# Tuning a nanobody against Buchnera CyaY

The target is CyaY from Buchnera, an iron-sulfur cluster assembly protein of the frataxin family. The site in question combines strand residues with a short loop, and the binder is a nanobody of 125 residues.

Target sequence: MKKKLNTKKENNNFYILVNDLFLKIEDNLNLYENEIDIDYEIQDYVMTITFSNKTLIIINKQEPLQQIWLATMQNGYHFDYKNNQWICNRSNKNFWEIFENACSIQSNKDLIFCKK

Starting nanobody: QVQLVESGGGSVQAGGSLRLSCAASGRTFSRLHMAWFRQAPGKERENVAVILSGDGTTYYAESVKGRFTISRDNAKNTVYLQMNSLKPEDTAVYYCAAKKSPLIGILDPDFYDYWGQGTQVTVSS

A model of the two together, with the target as the first chain:
């Protein structure tokens, strides 16, 4: 019983963190809806963002690895949750640093996300 | 269903030039995004240059901007990499790669579907 509770608590914590991230992403995208022409949809913890130049950003969870995966026009990234942040396992950069930059490139606009 | 064969590699002294070619087989060449990657000993494979299908937009690694030029000839199903002002740091195996739509991961080798066998470029000081 103790091991099941710890496993369920661990899985619930991951889902809470992923859900929080997706809500913050939505909040930032909605903030810019009048300035940039983007569309996004979320289905089963996969968010697809389509920019006016037809480029994509895709964000999804990878539950077995406890990771968030981000694919931008240029590259793919894998993030672990450490020290209260989503951190890229190769570059050690924070998720928002990478995501903000990718959105700025693909929208051709200098975007600054405030709801991190 | 797409085969890529590189040529034009070799040895050259620093400051020299080489032109790499990548011949593609298959009927869909004009729809492919084409790229050159390179891998030096002990390092990960890295993007050098990309040329998109359609309008031919190009992207270059910062380390090669102004020295290398990627181009494509859809009539000959061929992609080129003109390498000028070569440095010892450019020593690597150079790979031609291709992917289809969509425009995602264009600098990331994990997103490329078709690969050549590679051609060695050695730049001596």
């Amino acid at each position: 019983m103790k091991k099941k509770l710890n496993t369920k608590k661990e899985n619930n914590n991951f889902y809470i963190l992923v859900n929080d991230l997706f809500l913050k992403i939505e909040d930032n995208l909605n903030l810019y809806e009048n300035e940039i022409d983007i569309d996004y949809e979320i289905q089963d913890y996969v968010m697809t963002i389509t920019f006016s130049n037809k480029t994509l950003i895709i964000i999804n969870k990878q539950e077995p690895l406890q990771q968030i995966w981000l694919a931008t026009m240029q590259n793919g990234y894998h993030f672990d949750y450490k020290n209260n942040q989503w951190i890229c396992n190769r570059s050690n950069k924070n998720f928002w640093e990478i995501f903000e930059n990718a959105c700025s490139i693909q929208s051709n606009k200098d975007l600054i996300f405030c709801k991190k | 269903q797409v085969q890529l064969v590189e040529s034009g590699g070799g040895s050259v002294q620093a400051g020299g030039s080489l032109r790499l070619s990548c011949a593609a087989s298959g009927r869909t060449f004009s729809r492919l995004h084409m790229a050159w990657f390179r891998q030096a000993p002990g390092k990960e494979r890295e993007n050098v240059a990309v040329i998109l299908s359609g309008d031919g937009t190009t992207y270059y690694a910062e380390s090669v901007k102004g020295r290398f030029t990627i181009s494509r000839d859809n009539a000959k199903n061929t992609v080129y990499l003109q390498m000028n002002s070569l440095k010892p740091e450019d020593t690597a195996v150079y790979y031609c790669a291709a992917k289809k739509s969509p425009l995602i991961g264009i600098l990331d080798p994990d997103f490329y579907d078709y690969w050549g066998q590679g051609t060695q470029v050695t730049v001596s000081s």

Numbering runs sequentially along each chain, with no antibody scheme. Every structure and every effect on binding here comes from computer prediction, not from measurement.

On the target, Leu56, Ile58, Ala71 and Gly76 lie in strands, while Thr72 through Asn75 form the loop. The starting nanobody engages them mostly through CDR3. Its Pro102, Leu103 and Ile104 rest against the strand region, residues 105 to 108 make backbone hydrogen bonds along the loop, and Phe111 covers target Ala71 and Gly76. Tyr59 in CDR2 leans on target Met73, and framework Glu44 forms a salt bridge with target Arg90.

Each round alters the current lead, meaning the best design so far, and is judged against it.

## 1. I104V and L107N

Is predicted binding lower or higher after I104V and L107N? Higher, and the variant becomes the current lead.

In CDR3, Ile104 touches target Ile58 and Ala71. The smaller valine keeps both and adds Leu56 and Thr72, perhaps because it settles more snugly. Asn107 preserves the leucine's backbone hydrogen bond and packing with target Gln74, while offering a polar amide to a polar neighbour. Neither substitution is tested alone, so the credit cannot be divided.

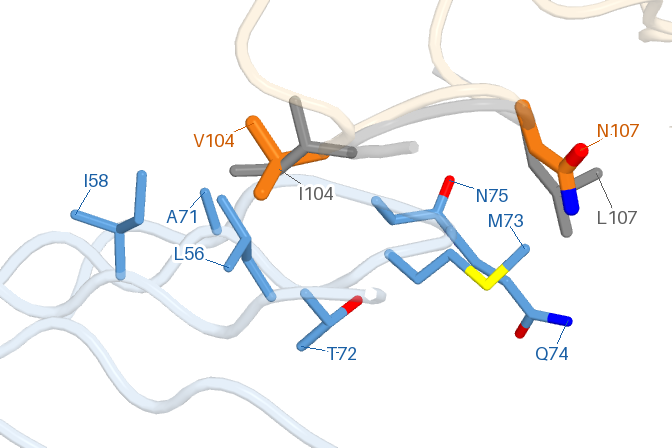
I104V and L107N near target Leu56, Ile58, Ala71 and Gln74, with old side chains gray, new ones orange and target residues blue. Throughout, dashed lines are the polar contacts of just the one model drawn; the description keeps to bonds found in a majority of the models.

## 2. Y59F and I106S

What do Y59F and I106S do to the predicted interaction? They loosen it severely, and the lead stands.

Tyr59 and Ile106 both press on target Met73, and Ile106 also hydrogen-bonds to the loop backbone. The variant has no reliable pose to inspect. Serine gives up much of the greasy surface a methionine favors, a plausible cause, though the lost tyrosine hydroxyl may also matter.

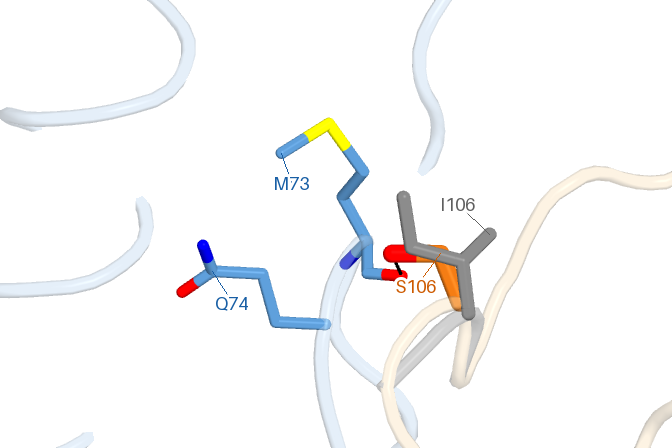
I106S beside target Met73 and Gln74.

## 3. L103F

Does L103F give better predicted affinity than the current lead has? No, poorer, so leucine stays.

Leu103 lies against target Thr55. Phenylalanine keeps that contact and reaches Met73 as well. The contacts do not explain the loss, but they show that touching more of the target need not improve a design.

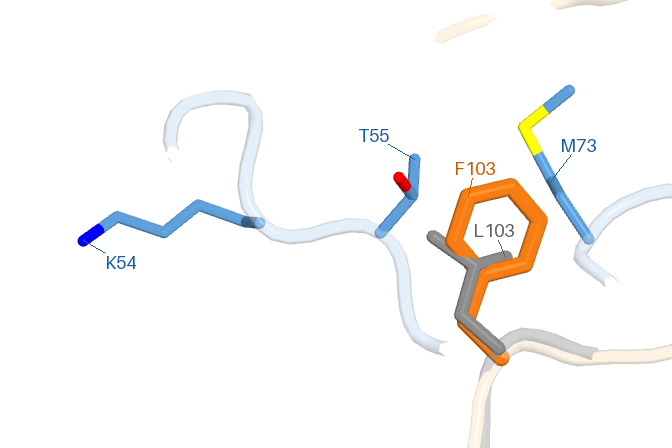
L103F with target Lys54, Thr55 and Met73.

## 4. G105W

Does the G105W variant show enhanced predicted affinity? No, it is greatly diminished, and the substitution is dropped.

Gly105 pairs its backbone with that of target Thr72 and Met73. With tryptophan, the binder cannot be placed with confidence. Where two backbones approach so closely, there is probably little room for a large ring.

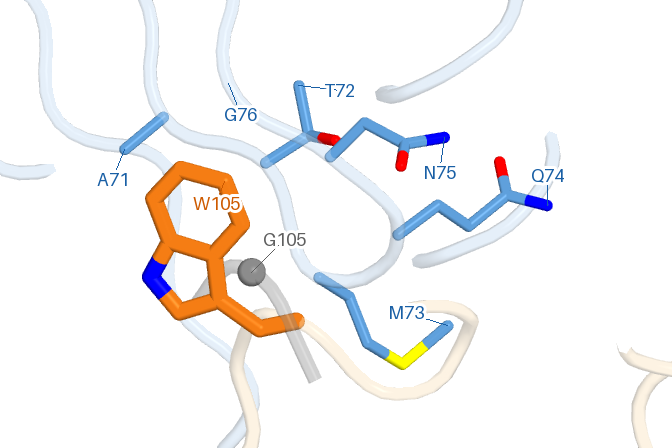
G105W beside the target stretch from Ala71 to Gly76.

## 5. G105L

Is modelled binding lower or higher after G105L? Lower, so glycine remains.

Leucine keeps the backbone bonds and adds packing against target Ala71 and Asn75, while Leu103 gains a backbone bond to target Leu56. But Val104 leaves target Leu56, Asp108 loses its hydrogen bond to target Gly76, and Phe111 leaves target Ala71. The new side chain seems to make room by displacing its neighbours.

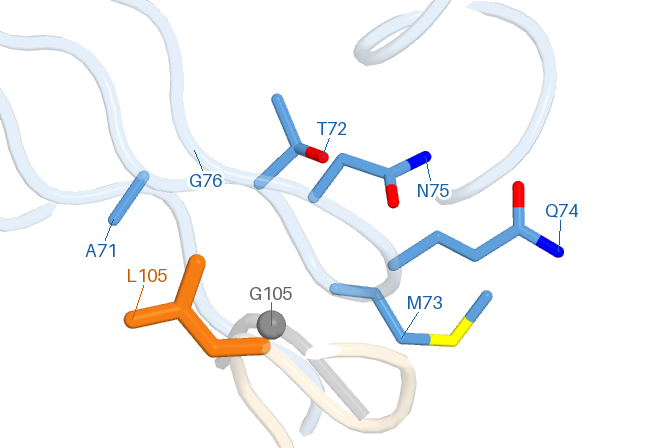
G105L with target Ala71, Thr72, Met73 and Asn75.

## 6. S101D

What does S101D do to the computed interaction? It tightens it, giving a new lead.

Neither serine nor aspartate at this CDR3 position has a lasting contact with the target, and the only contact change noted is that Leu103 leaves target Thr55. The contacts therefore do not account for the gain. Aspartate might influence the loop's shape or charge, but that is conjecture.

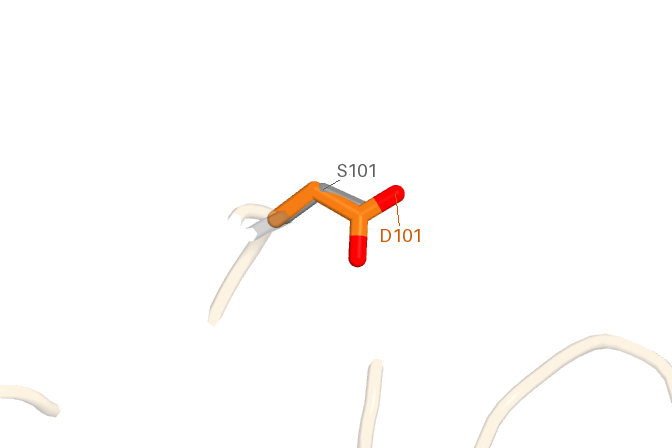
S101D, with no target residue near enough to be drawn.

## 7. Y59R

Does Y59R improve predicted affinity over the current lead? No, it comes out poorer, and tyrosine is kept.

Arginine still lies against target Met73, so the contact itself survives. A flat aromatic ring may simply be a better partner for methionine than a flexible, charged chain.

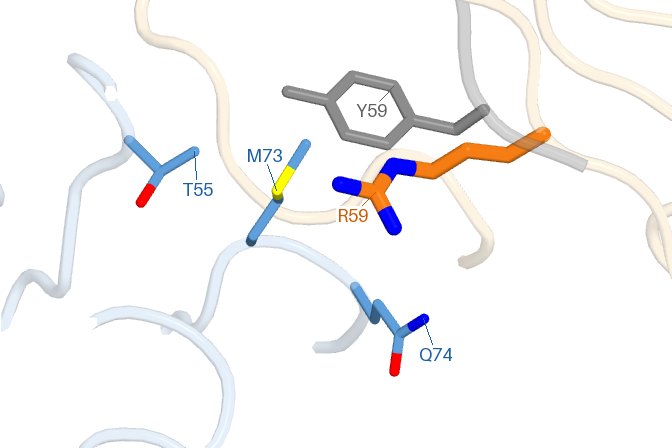
Y59R with target Thr55, Met73 and Gln74.

## 8. I106L and D108S

Does the variant with I106L and D108S show enhanced predicted affinity? No, diminished, and neither is retained.

Leu106 reproduces isoleucine's backbone bonds and its packing on target Met73. Asp108 hydrogen-bonds to the backbone of target Gly76, whereas the shorter serine only grazes Gln74, Asn75 and Gly76. Pro102 also loses its contact in the lead with target Ile58. The missing hydrogen bond is a reasonable suspect, though the pair leaves blame uncertain.

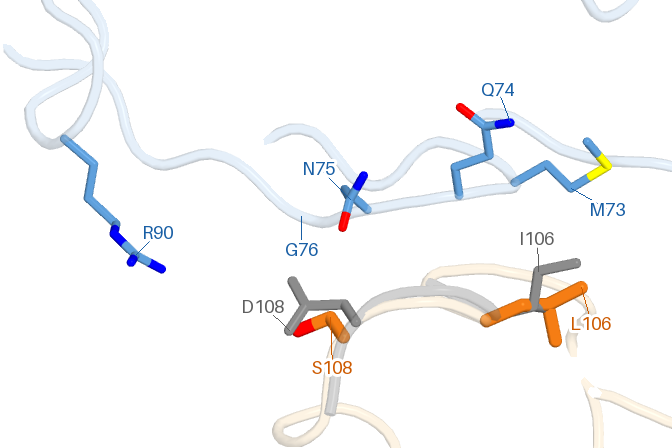
I106L and D108S with target Met73, Gln74, Asn75 and Gly76.

## 9. D108G and D110Y

Is predicted binding lower or higher after D108G and D110Y? Much lower, and the lead is unchanged.

No trustworthy pose emerges. Glycine removes the side chain that bonds to target Gly76 and makes CDR3 more flexible. Asp110 has no steady target contact, but replacing it with a bulky ring could disturb the loop from within.

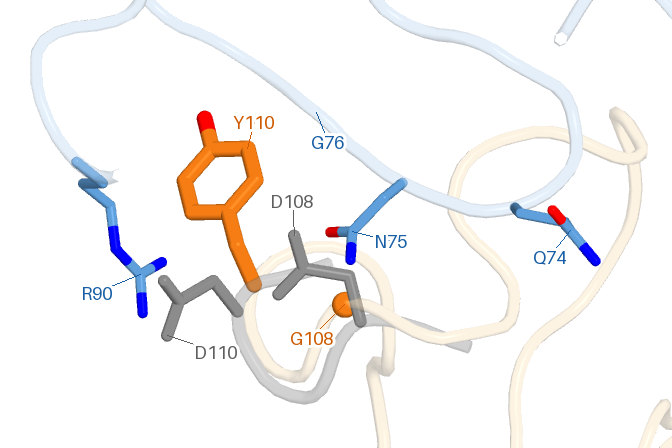
D108G and D110Y near target Gln74, Asn75, Gly76 and Arg90.

## 10. Y59M and N107H

What do Y59M and N107H do to the modelled interaction? They weaken it sharply, and both are discarded.

The ring against target Met73 becomes a flexible chain, and the small amide against target Gln74 becomes a bulkier imidazole. Either could spoil the fit around the target loop, but without a dependable pose the cause stays open.

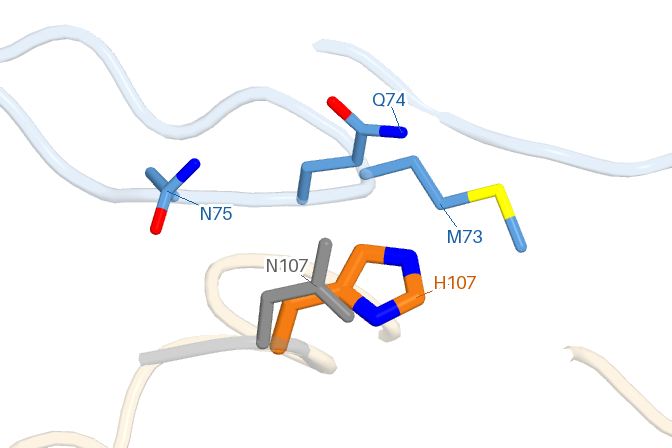
N107H laid onto the earlier design's pose, beside target Met73, Gln74 and Asn75.

## 11. L103F and G105L

Do L103F and G105L together give better predicted affinity than the current lead has? No, far poorer, so the lead holds.

In this lead, Leu103 rests on target Met73 and Gly105 bonds to the loop backbone. Each substitution was unfavorable alone, and together they yield no confident placement. Added bulk at two nearby positions probably crowds CDR3.

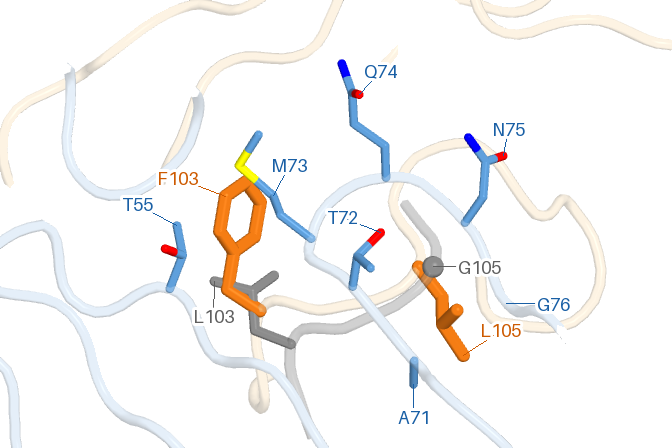
G105L and L103F with target Thr55 and Ala71 through Gly76.

## 12. N107D and D108K

Does the variant with N107D and D108K show enhanced computed affinity? No, strongly diminished, and it is set aside.

Its pose is too uncertain to read. Aspartate puts a charge against target Gln74, while lysine reverses the charge of the residue bonded to target Gly76. A lysine side chain cannot accept a hydrogen bond as aspartate does, which may contribute.

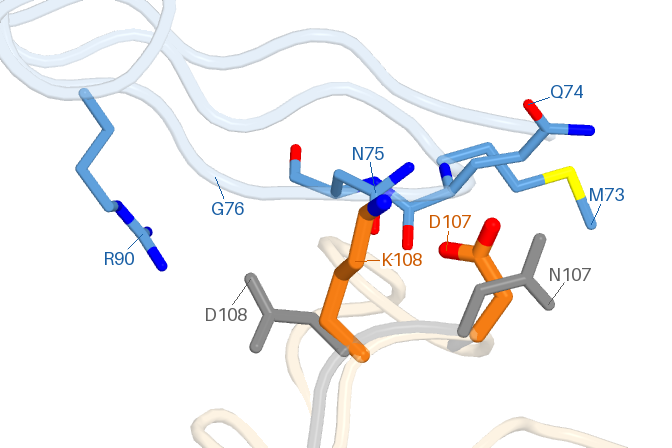
N107D and D108K laid onto the earlier design's pose, near target Gln74, Asn75, Gly76 and Arg90.

## 13. Y59Q and L103M

Is predicted binding lower or higher after Y59Q and L103M? Lower, so neither goes forward.

Gln59 trades tyrosine's packing on target Met73 for a hydrogen bond to Gln74. Met103 keeps leucine's contact with target Met73 and adds Thr55. The new contacts may not repay the lost ring, or methionine may fit less well than leucine.

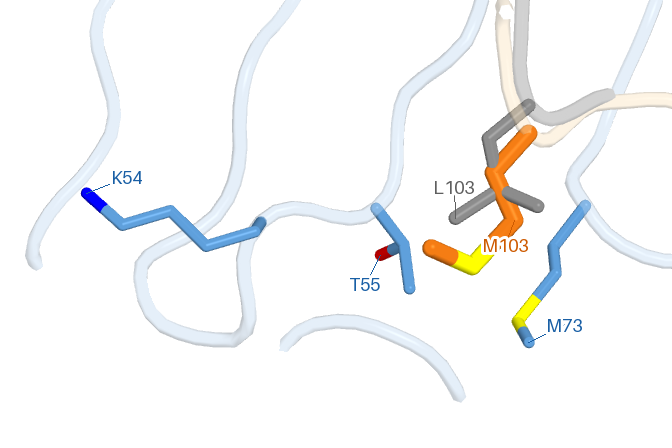
L103M with target Lys54, Thr55 and Met73.

## 14. S53Y and G54D

What do S53Y and G54D do to the predicted interaction? They tighten it, and this variant takes over as the current lead.

These CDR2 positions make no sustained target contact before or after, so the contacts offer no explanation. An indirect effect on the binder's loops is possible, and neither substitution can claim the gain alone.

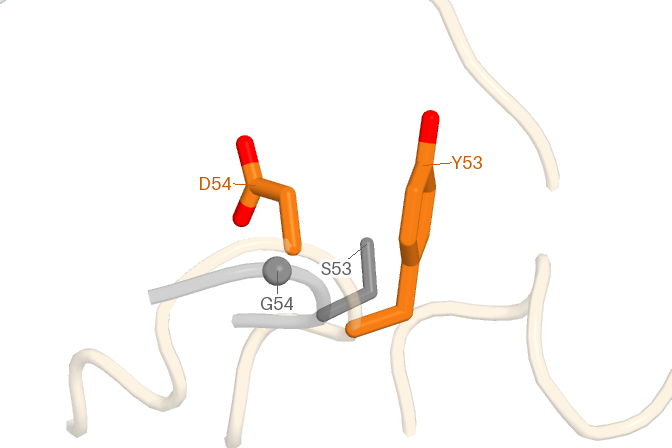
S53Y and G54D, with no target residue close enough to appear.

## 15. Y59I and F111I

Do Y59I and F111I give better expected affinity than the current lead has? No, much poorer, and both aromatic residues stay.

Tyr59 covers target Met73, and Phe111 covers target Ala71 and Gly76. With isoleucines, no credible pose is found. Alanine and glycine leave a shallow surface that a broad ring probably covers better than a branched chain, though either substitution could be responsible.

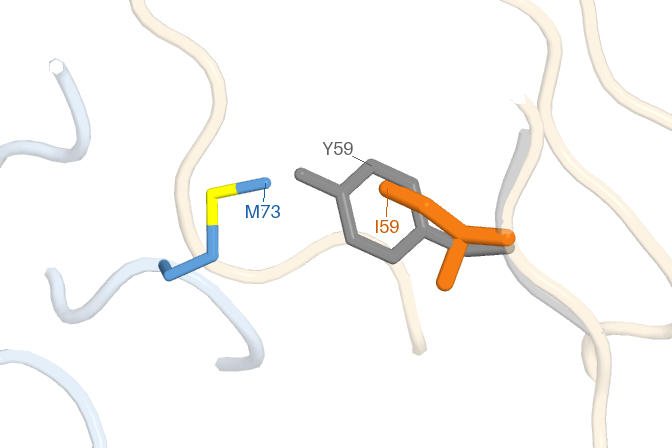
Y59I laid onto the earlier design's pose, beside target Met73.

## 16. P102T and L103F

Does the variant with P102T and L103F show enhanced predicted affinity? No, it is greatly diminished and goes no further.

Pro102 sits against target Ile58, but threonine finds no stable contact. Phe103 lies on target Lys54 and Thr55 instead of Met73, and Asp108 gains a backbone bond to target Gln74. Losing proline's rigidity and both hydrophobic contacts plausibly outweighs these additions.

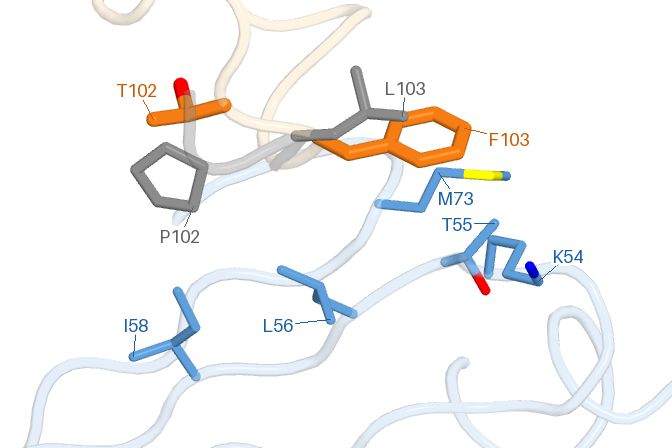
L103F and P102T with target Lys54, Thr55, Ile58 and Met73.

## 17. G105L

Is modelled binding lower or higher when G105L is made in the current lead? Much lower, so glycine stays.

Leucine again keeps the backbone bonds and touches target Ala71 and Asn75. Pro102 shifts from target Ile58 to Leu56. Leu103 moves from target Met73 to Thr55 and gains a backbone bond to Leu56, which Val104 no longer touches. As in round 5, a side chain here appears to push its neighbours out of place.

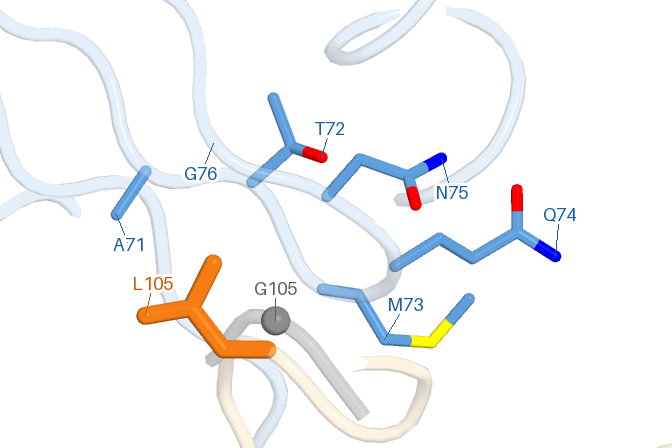
G105L alongside target Ala71 through Gly76.

## 18. P102L and L103F

What do P102L and L103F do to the predicted interaction? They loosen it greatly, and the lead stands.

Leu102 touches target Leu56 in place of Ile58. Phe103 again leaves target Met73 for Lys54 and Thr55, and Asp108 gains the backbone bond to target Gln74. A hydrophobic replacement for proline thus does not rescue the pairing with phenylalanine.

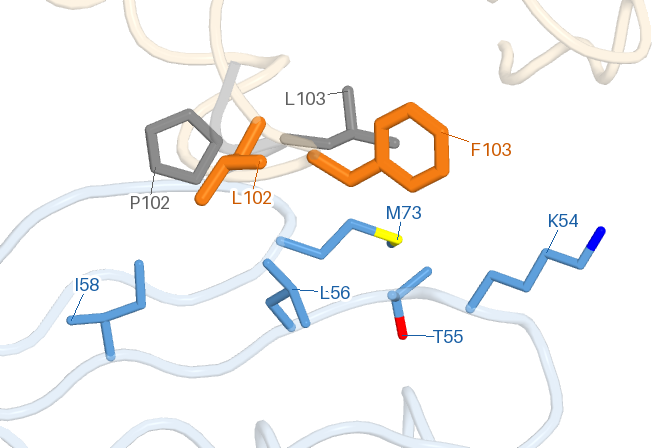
L103F and P102L with target Lys54, Thr55, Leu56, Ile58 and Met73.

## What this target wants from a binder

The best design comes from round 14 and carries S53Y, G54D, S101D, I104V and L107N. Its interface is confidently modelled, and its predicted binding is far better than the starting nanobody's.

Final nanobody: QVQLVESGGGSVQAGGSLRLSCAASGRTFSRLHMAWFRQAPGKERENVAVILYDDGTTYYAESVKGRFTISRDNAKNTVYLQMNSLKPEDTAVYYCAAKKDPLVGINDPDFYDYWGQGTQVTVSS

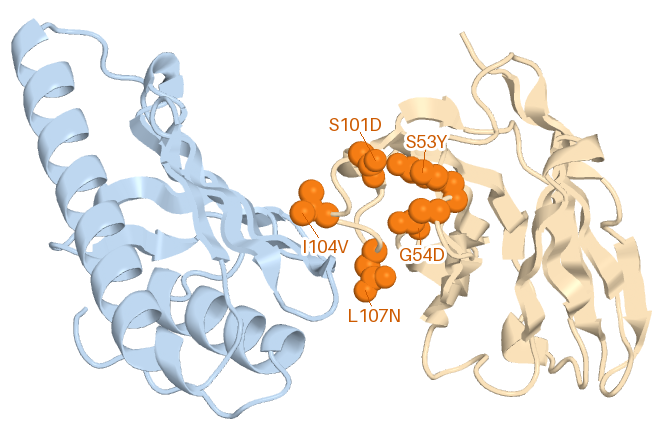
The whole final complex, with the target pale blue, the binder pale orange and side chains that differ from the start as orange spheres.

The predictions favor a CDR3 whose residues 105 to 107 pair backbone to backbone with target Thr72, Met73 and Gln74. That arrangement does best with glycine at 105, and the lead follows it with hydrophobic Ile106, small polar Asn107, and Asp108 bonding to target Gly76.

Around this core, the favored binder surrounds target Met73 with Tyr59, Leu103 and Ile106. It sets compact Pro102 and Val104 against the hydrophobic strand residues and lays the Phe111 ring over target Ala71 and Gly76. Away from the contacts, Asp101 and the Tyr53 and Asp54 pair are favored for unexplained reasons.

The clearest things to avoid are bulk at 105, phenylalanine at 103 and arginine at 59. Variants replacing Pro102, Ile106, Asp108 or Phe111 also fare worse, although only paired substitutions test them. Across these predictions, preserving the close fit along the target loop matters more than adding contacts.